Researcher: The target is the prevent-host-death protein from Pseudomonadota: MAGISANELKIKGVMAIQTALEQHDEAVISVRGKERFVVMDVAHYQYLRECELTAALAESHADIAAGRYVKESAEQHLARLESMG

The starting minibinder is: QVLDELASPAVQRFLRRLTGAPDFDASLVFRAPEDASAAEIEERAESALRVLYALWRSGRLRPERARAISPDTFEFADADDPGFVFFVRLPR

Backbone model:
Amino acid sequence: MAGISANELKIKGVMAIQTALEQHDEAVISVRGKERFVVMDVAHYQYLRECELTAALAESHADIAAGRYVKESAEQHLARLESMG
Amino acid sequence: QVLDELASPAVQRFLRRLTGAPDFDASLVFRAPEDASAAEIEERAESALRVLYALWRSGRLRPERARAISPDTFEFADADDPGFVFFVRLPR
Repeated sequence: MAGISANELKIKGVMAIQTALEQHDEAVISVRGKERFVVMDVAHYQYLRECELTAALAESHADIAAGRYVKESAEQHLARLESMG
Repeated sequence: QVLDELASPAVQRFLRRLTGAPDFDASLVFRAPEDASAAEIEERAESALRVLYALWRSGRLRPERARAISPDTFEFADADDPGFVFFVRLPR
């Protein structure tokens, strides 16, 4: 994984990020030798979110096929949620 | 019309990511006819998840538009689709 130091980011600005992402999907920003942040372009971030959507869809299908869902009136649902608070 | 609720791990993770509230149990809640088949429930669940993603991606999933139902439960609704409802429950 590509690494960017905080000092390199300060000196080069966004160019440090752009250069690192030319060869890698993600880069890690280190501060005082400690990995602190991950940076990626927006398209890659959106792709990861689509992967999470895909997983949610797959598990929803499995839950519904197995009957693992709650069905109740809107009034019953709100009352149950309120009683938990 | 009734509400169906899904709270599987991937659904919860996805909802937490989109709302930015990582320390609670989140549930997808959507409206369906009382006599809806499993296939219709699946279709509505998929539609709800895809609508939430689209709202998030376009910057239209707004925390300030959430309505507090209880101290730890917030309702998000799409103004363009009043039949769609999304609830987020924060543990105490």

Modeller: All structures and effects on binding discussed here are computed predictions, not measurements.

Researcher: The first mutant combines R17M, E46K, R50H and R89Q. Binder Arg17 forms a salt bridge with target Glu52, close to the like-charged Arg49. Glu46 rests on target Leu57, Arg50 grazes Leu53 and Leu57, and Arg89 touches Met84. What happens?

Modeller: It is a much poorer predicted binder, with no reliable placement on the target. Losing the salt bridge may contribute, but no single mutation can be blamed.

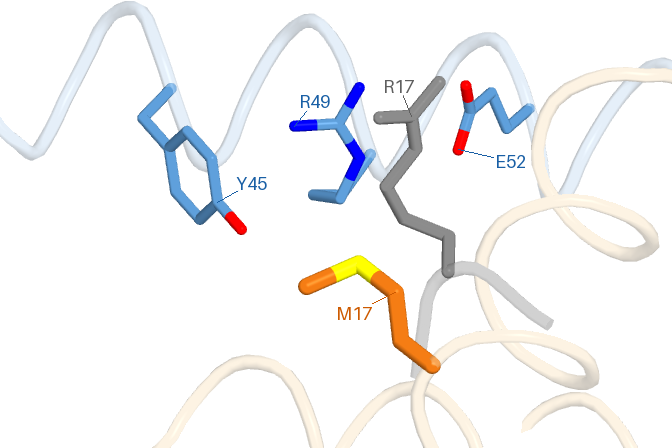
R17M is overlaid on the earlier pose near target Tyr45, Arg49 and Glu52, with the old side chain gray, the new one orange and target residues blue. Each close-up shows one of several predicted models, with close polar atoms joined by dashes; the description keeps to bonds found in a majority of the models.

Researcher: What about R17W with R57N? Binder Arg57 hydrogen-bonds to target Gln46 and pairs with Glu50.

Modeller: The predicted effect is strongly negative, and the pose is uncertain. Both arginines paired with target glutamates, so losing them together may be costly.

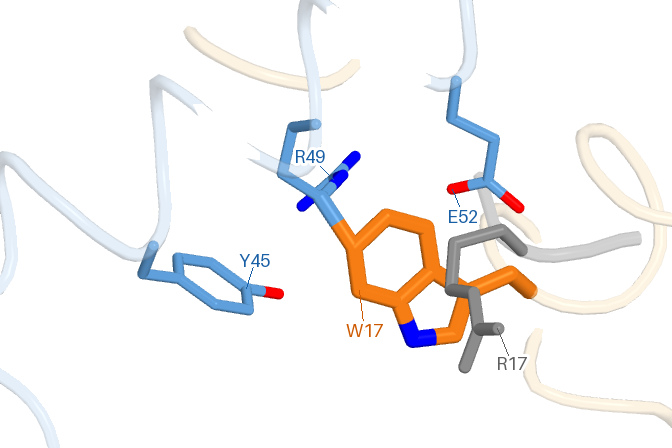
R17W is shown with target Tyr45, Arg49 and Glu52.

Researcher: And E5V with R50Y? Binder Glu5, on the first strand, bonds backbone to backbone with target Val70 and pairs with Arg80, though it lies near Glu72.

Modeller: This mutant is predicted to bind worse and lacks a dependable pose. Valine cannot form the salt bridge, but the tyrosine could also be responsible.

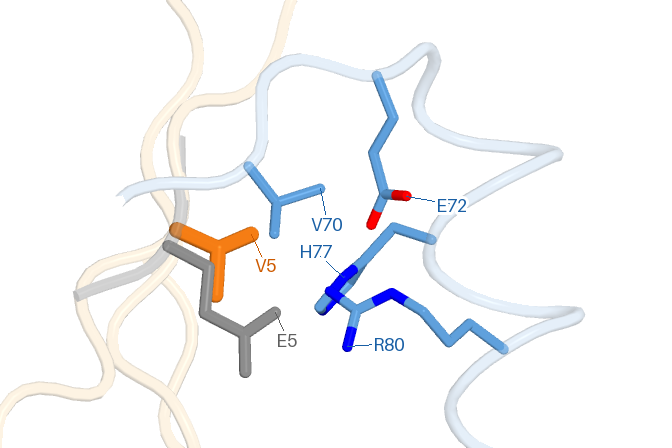
E5V is shown with target Val70, Glu72, His77 and Arg80.

Researcher: Next come A10I, E46R, L49V and R92K. Binder Ala10 sits against target Ala55 and Glu59, Glu46 against Leu57, and Leu49 against Ala56 and Leu57. Arg92 has no lasting contact.

Modeller: Predicted binding is far worse, with no trustworthy pose. Isoleucine and valine branch close to the backbone and suit helices less well, which is one possible cause.

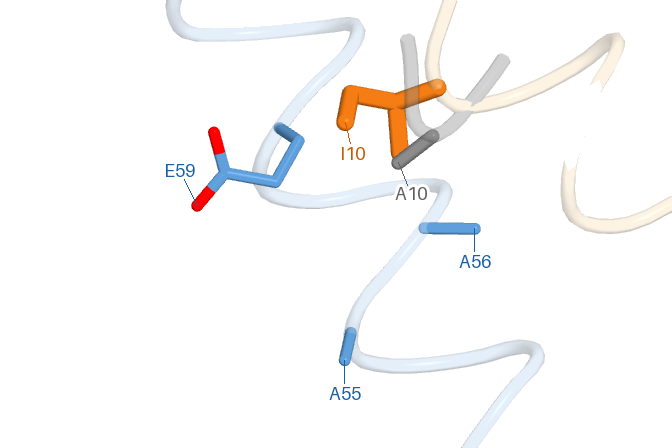
A10I is shown with target Ala55, Ala56 and Glu59.

Researcher: What does F14S do alone? Phe14, in the binder's first helix, lies on target Glu52, Leu53 and Ala56.

Modeller: It gives a much poorer predicted binder that finds no clear position. A small, polar serine probably cannot replace the ring's broad nonpolar contact with the target helix.

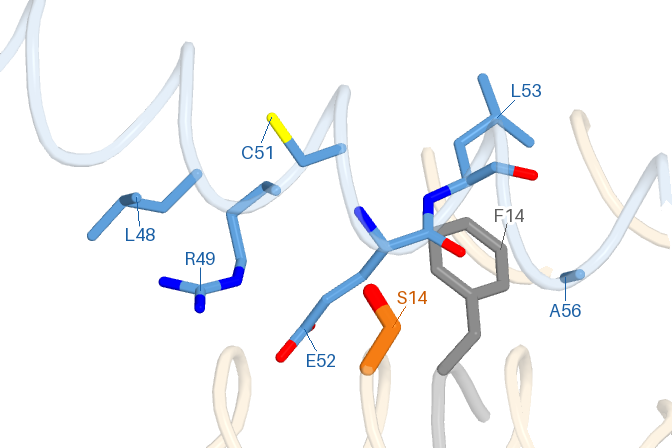
F14S is overlaid on the earlier pose near target Leu48, Arg49, Cys51, Glu52, Leu53 and Ala56.

Researcher: And I41L? Ile41, in the binder's second helix, contacts target Ile64 and Tyr69.

Modeller: This is a better predicted binder and becomes the running best. Leucine has the same partners, so the contacts don't explain the gain; its shape or greater helix preference may help.

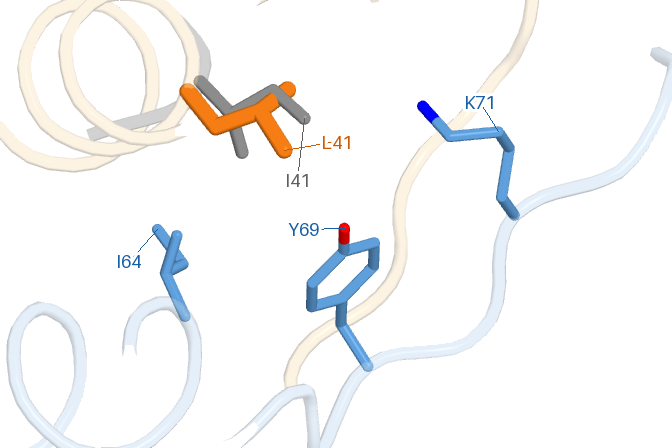
I41L is shown with target Ile64, Tyr69 and Lys71.

Researcher: On that background, what about A38E? Binder Ala38 only brushes target Ile64.

Modeller: Predicted binding is essentially unchanged, so the mutation is not kept. The glutamate skims target Ile64 and Ala65, and binder Asp4 picks up contact with Lys71. Position 38 seems too peripheral to matter much.

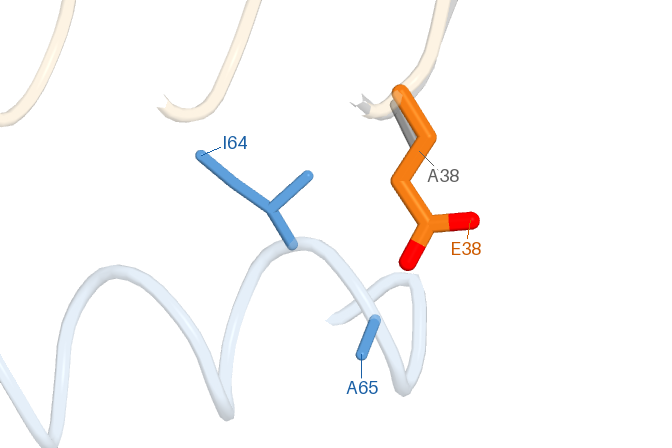
A38E is shown with target Ile64 and Ala65.

Researcher: How about L3E? Binder Leu3 bonds to the backbone of target Glu72, and its side chain rests on Ala74 and His77.

Modeller: The predicted effect is large and negative, leaving no credible pose. A charge probably suits this spot poorly, especially an acid near target Glu72.

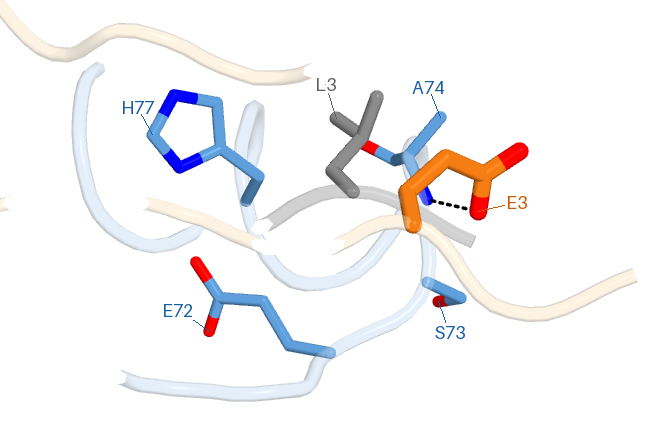
L3E is shown with target Glu72, Ser73, Ala74 and His77.

Researcher: Now take D4V with E42Q. In the running best, Asp4 forms a salt bridge with target Lys71, and Glu42 touches His61 and Ile64.

Modeller: The mutant is predicted to bind better, and both mutations carry forward. Val4 lies against target Tyr69 and Lys71, and valine suits strands. Gln42 keeps the old contacts and adds a hydrogen bond to the His61 backbone. Either could account for the gain.

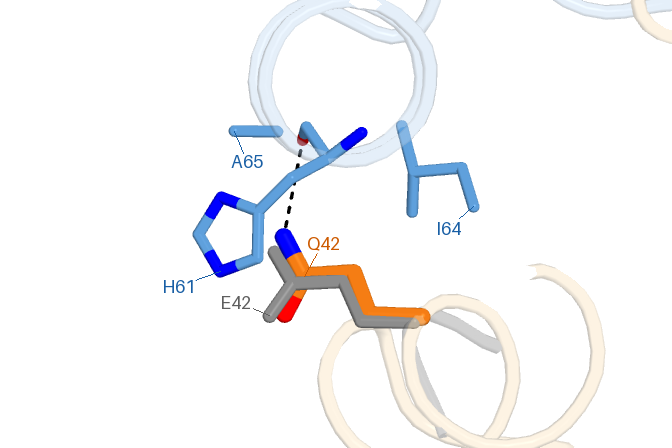
E42Q is shown with target His61, Ile64 and Ala65.

Researcher: And P22R, in a binder loop with no stable target contact?

Modeller: The predicted effect is neutral, and the running best stands. The arginine also stays clear of the target, which probably explains that.

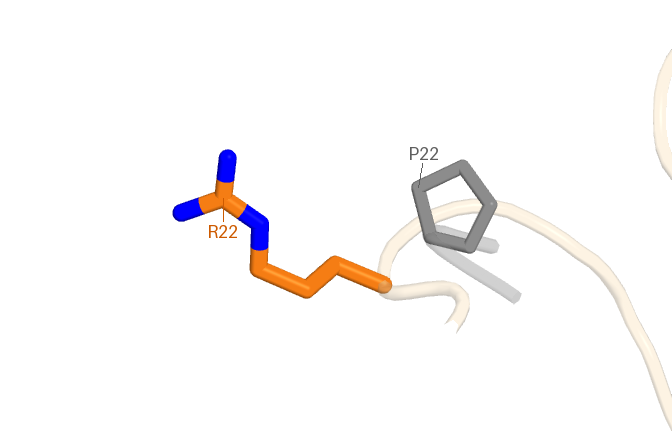
P22R is shown, with no target residue close enough to draw.

Researcher: What about V2E, R17N, S47R and P91A? Binder Val2 touches target Lys71 and Glu72, while Arg17 still pairs with Glu52 beside Arg49. Ser47 and Pro91 make no steady contact.

Modeller: The predicted effect is positive, making this the running best. Glu2 adds a salt bridge to target Lys71. Asn17 hydrogen-bonds to Glu52 and touches Arg49 without repelling it, while Arg47 and Ala91 stay off the interface. Binder Leu18 now reaches target Arg49, Pro33 bonds to Lys71 and Arg50 settles on Leu57, though Leu6 leaves Ser60. Better charge matching is plausible, but no mutation is isolated.

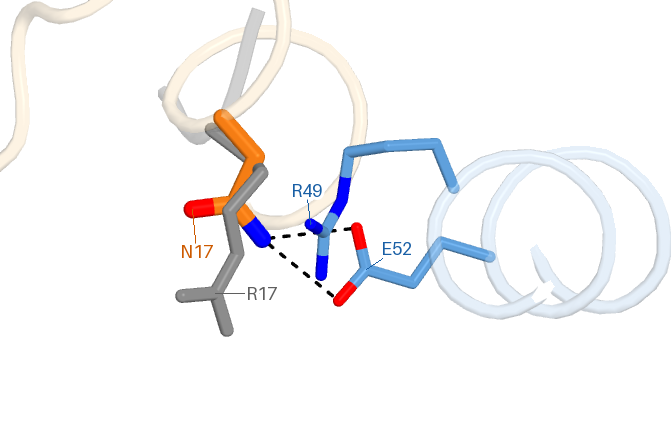
R17N is shown with target Arg49 and Glu52.

Researcher: Then E46D with Y53R? Binder Glu46 rests on target Leu57, and Tyr53 spans Arg49, Glu50 and Leu53.

Modeller: That is a poorer predicted binder. Asp46 adds a hydrogen bond to target His61, and binder Arg53 and Arg57 both pair with Glu50. However, position 53 loses target Arg49, and binder Pro33, Arg50 and Arg57 give up earlier contacts. The new polar links may not repay the lost aromatic packing.

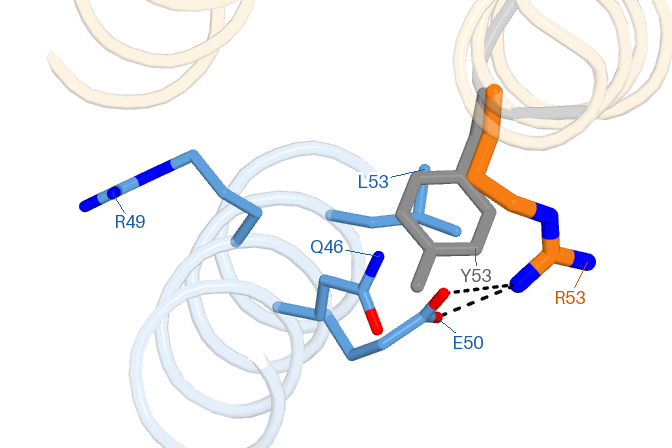
Y53R is shown with target Gln46, Arg49, Glu50 and Leu53.

Researcher: Consider L3R, L6V, L49F and R57E. Binder Leu3 rests on target Ala74 and His77, Leu6 on Ile64 and Tyr69, and Leu49 on Ala56 and Leu57. Arg57 bonds to Gln46.

Modeller: Together they are predicted to bind worse. Arg3 keeps the backbone bond but loses target Ala74, Val6 loses Tyr69, Phe49 trades Ala56 for Ser60, and Glu57 disengages. Binder contacts with target Lys71 and Asp63 also thin out, so the cost is probably spread around.

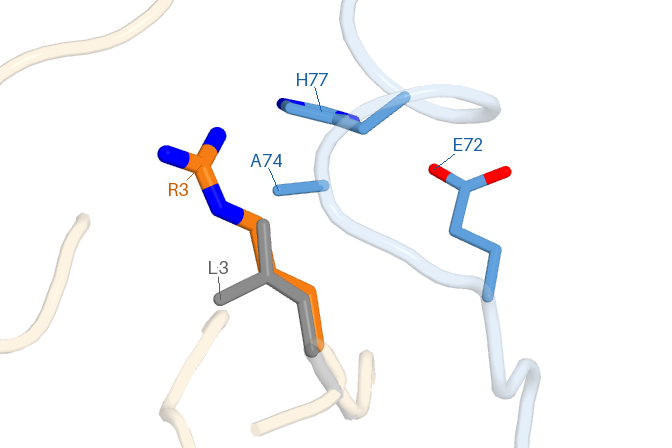
L3R is shown with target Glu72, Ala74 and His77.

Researcher: What of V4S, S8E, A45G and E46F? Binder Val4 touches target Tyr69 and Lys71, Ser8 hydrogen-bonds to Glu59 and Asp63, Ala45 grazes Ser60 and Ile64, and Glu46 meets Leu57.

Modeller: The predicted effect is strongly negative, and no convincing pose emerges. Glu8 would face acidic residues and glycine could loosen the helix, though the causes can't be separated.

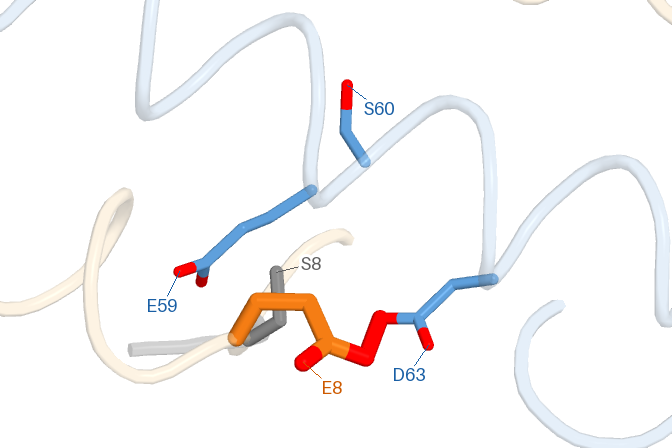
S8E is shown with target Glu59, Ser60 and Asp63.

Researcher: And E5D with L18F? Binder Glu5 holds target Val70 and Arg80, and Leu18 touches Arg49.

Modeller: This mutant is a poorer predicted binder. Asp5 keeps the backbone bond and salt bridge and adds target His77, but both Phe18 and Asn17 lose Arg49. The ring may fit badly, or aspartate may suit the strand less.

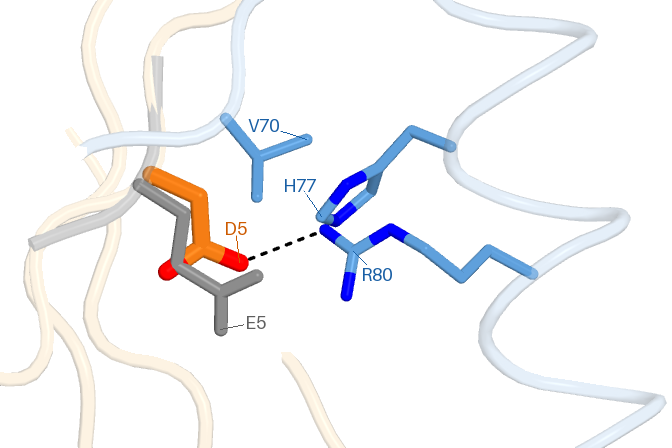
E5D is shown with target Val70, His77 and Arg80.

Researcher: How do L3V, S8R, Q42L and R57H fare? Binder Leu3 sits on target Ala74 and His77, while Ser8 hydrogen-bonds to Glu59 and Asp63, Gln42 to His61, and Arg57 to Gln46.

Modeller: Predicted binding stays about level, and none is kept. Val3 preserves leucine's contacts, and Arg8 pairs with target Asp63, though near the positive Arg68. Leu42 and His57 keep their packing without the hydrogen bonds. Gains and losses may cancel.

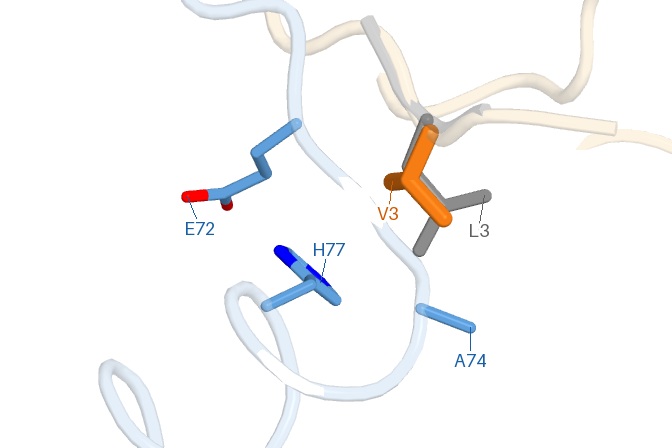
L3V is shown with target Glu72, Ala74 and His77.

Researcher: What about V4P, E5M, R50A and R57Y? Binder Val4 lies on target Tyr69 and Lys71, Glu5 holds Val70 and Arg80, Arg50 touches Leu57, and Arg57 bonds to Gln46.

Modeller: It is predicted to bind far worse. Pro4 only skims target Tyr69 and Val70, and Met5 keeps the backbone bond without the salt bridge. Ala50 loses Leu57, and Tyr57 touches Gln46 without bonding. Binder Leu3 also slips off target Ala74, suggesting that proline may distort the strand.

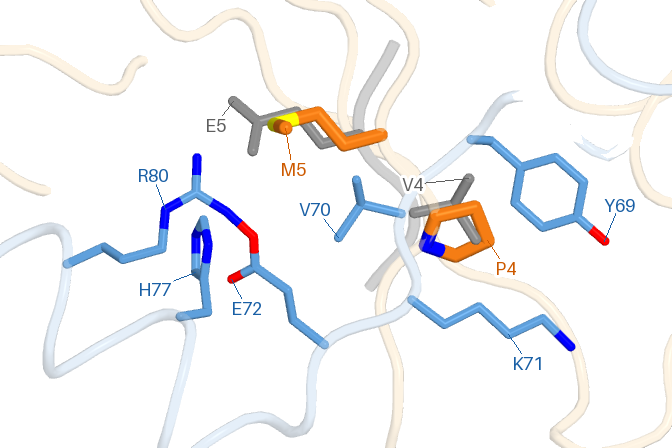
E5M and V4P are shown with target Tyr69, Val70, Lys71, Glu72, His77 and Arg80.

Researcher: Which design is best overall?

Modeller: The one carrying V2E, D4V, R17N, I41L, E42Q, S47R and P91A is a far better predicted binder than the start, with a confidently modelled interface: QELVELASPAVQRFLRNLTGAPDFDASLVFRAPEDASAAELQERAERALRVLYALWRSGRLRPERARAISPDTFEFADADDPGFVFFVRLAR

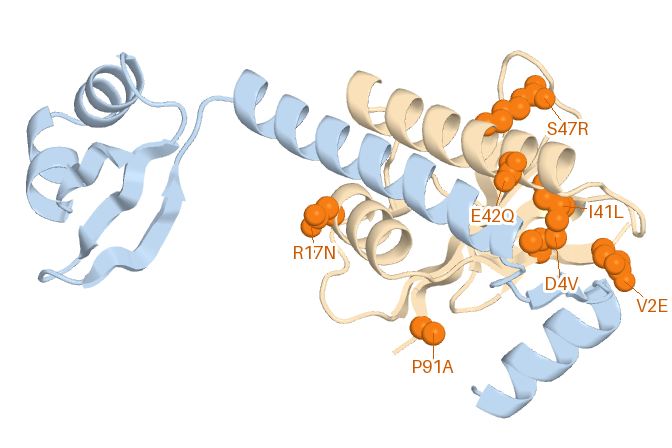
The final complex has the target in pale blue, the binder in pale orange and the changed side chains as orange spheres.

Researcher: What does this target want from a binder?

Modeller: The predictions favor a strand paired with target Val70 to Glu72, and nonpolar packing along the helix from Arg49 to Ile64. On the binder, single mutations support an aliphatic residue at 3, a large nonpolar one such as Phe14, and leucine at 41.

Combined mutations give weaker support to Glu2 and Glu5 facing target Lys71 and Arg80, to Val4, Leu6, Leu18, Leu49 and Tyr53 for packing, and to Ser8, Asn17 and Gln42 for hydrogen bonds. Every mutant replacing binder Glu46 fares worse, though none changes it alone.

The predictions argue against a charge at binder position 3 or a small polar residue at 14 and, more tentatively, against proline in the strand or an acid at 8, facing target Glu59 and Asp63.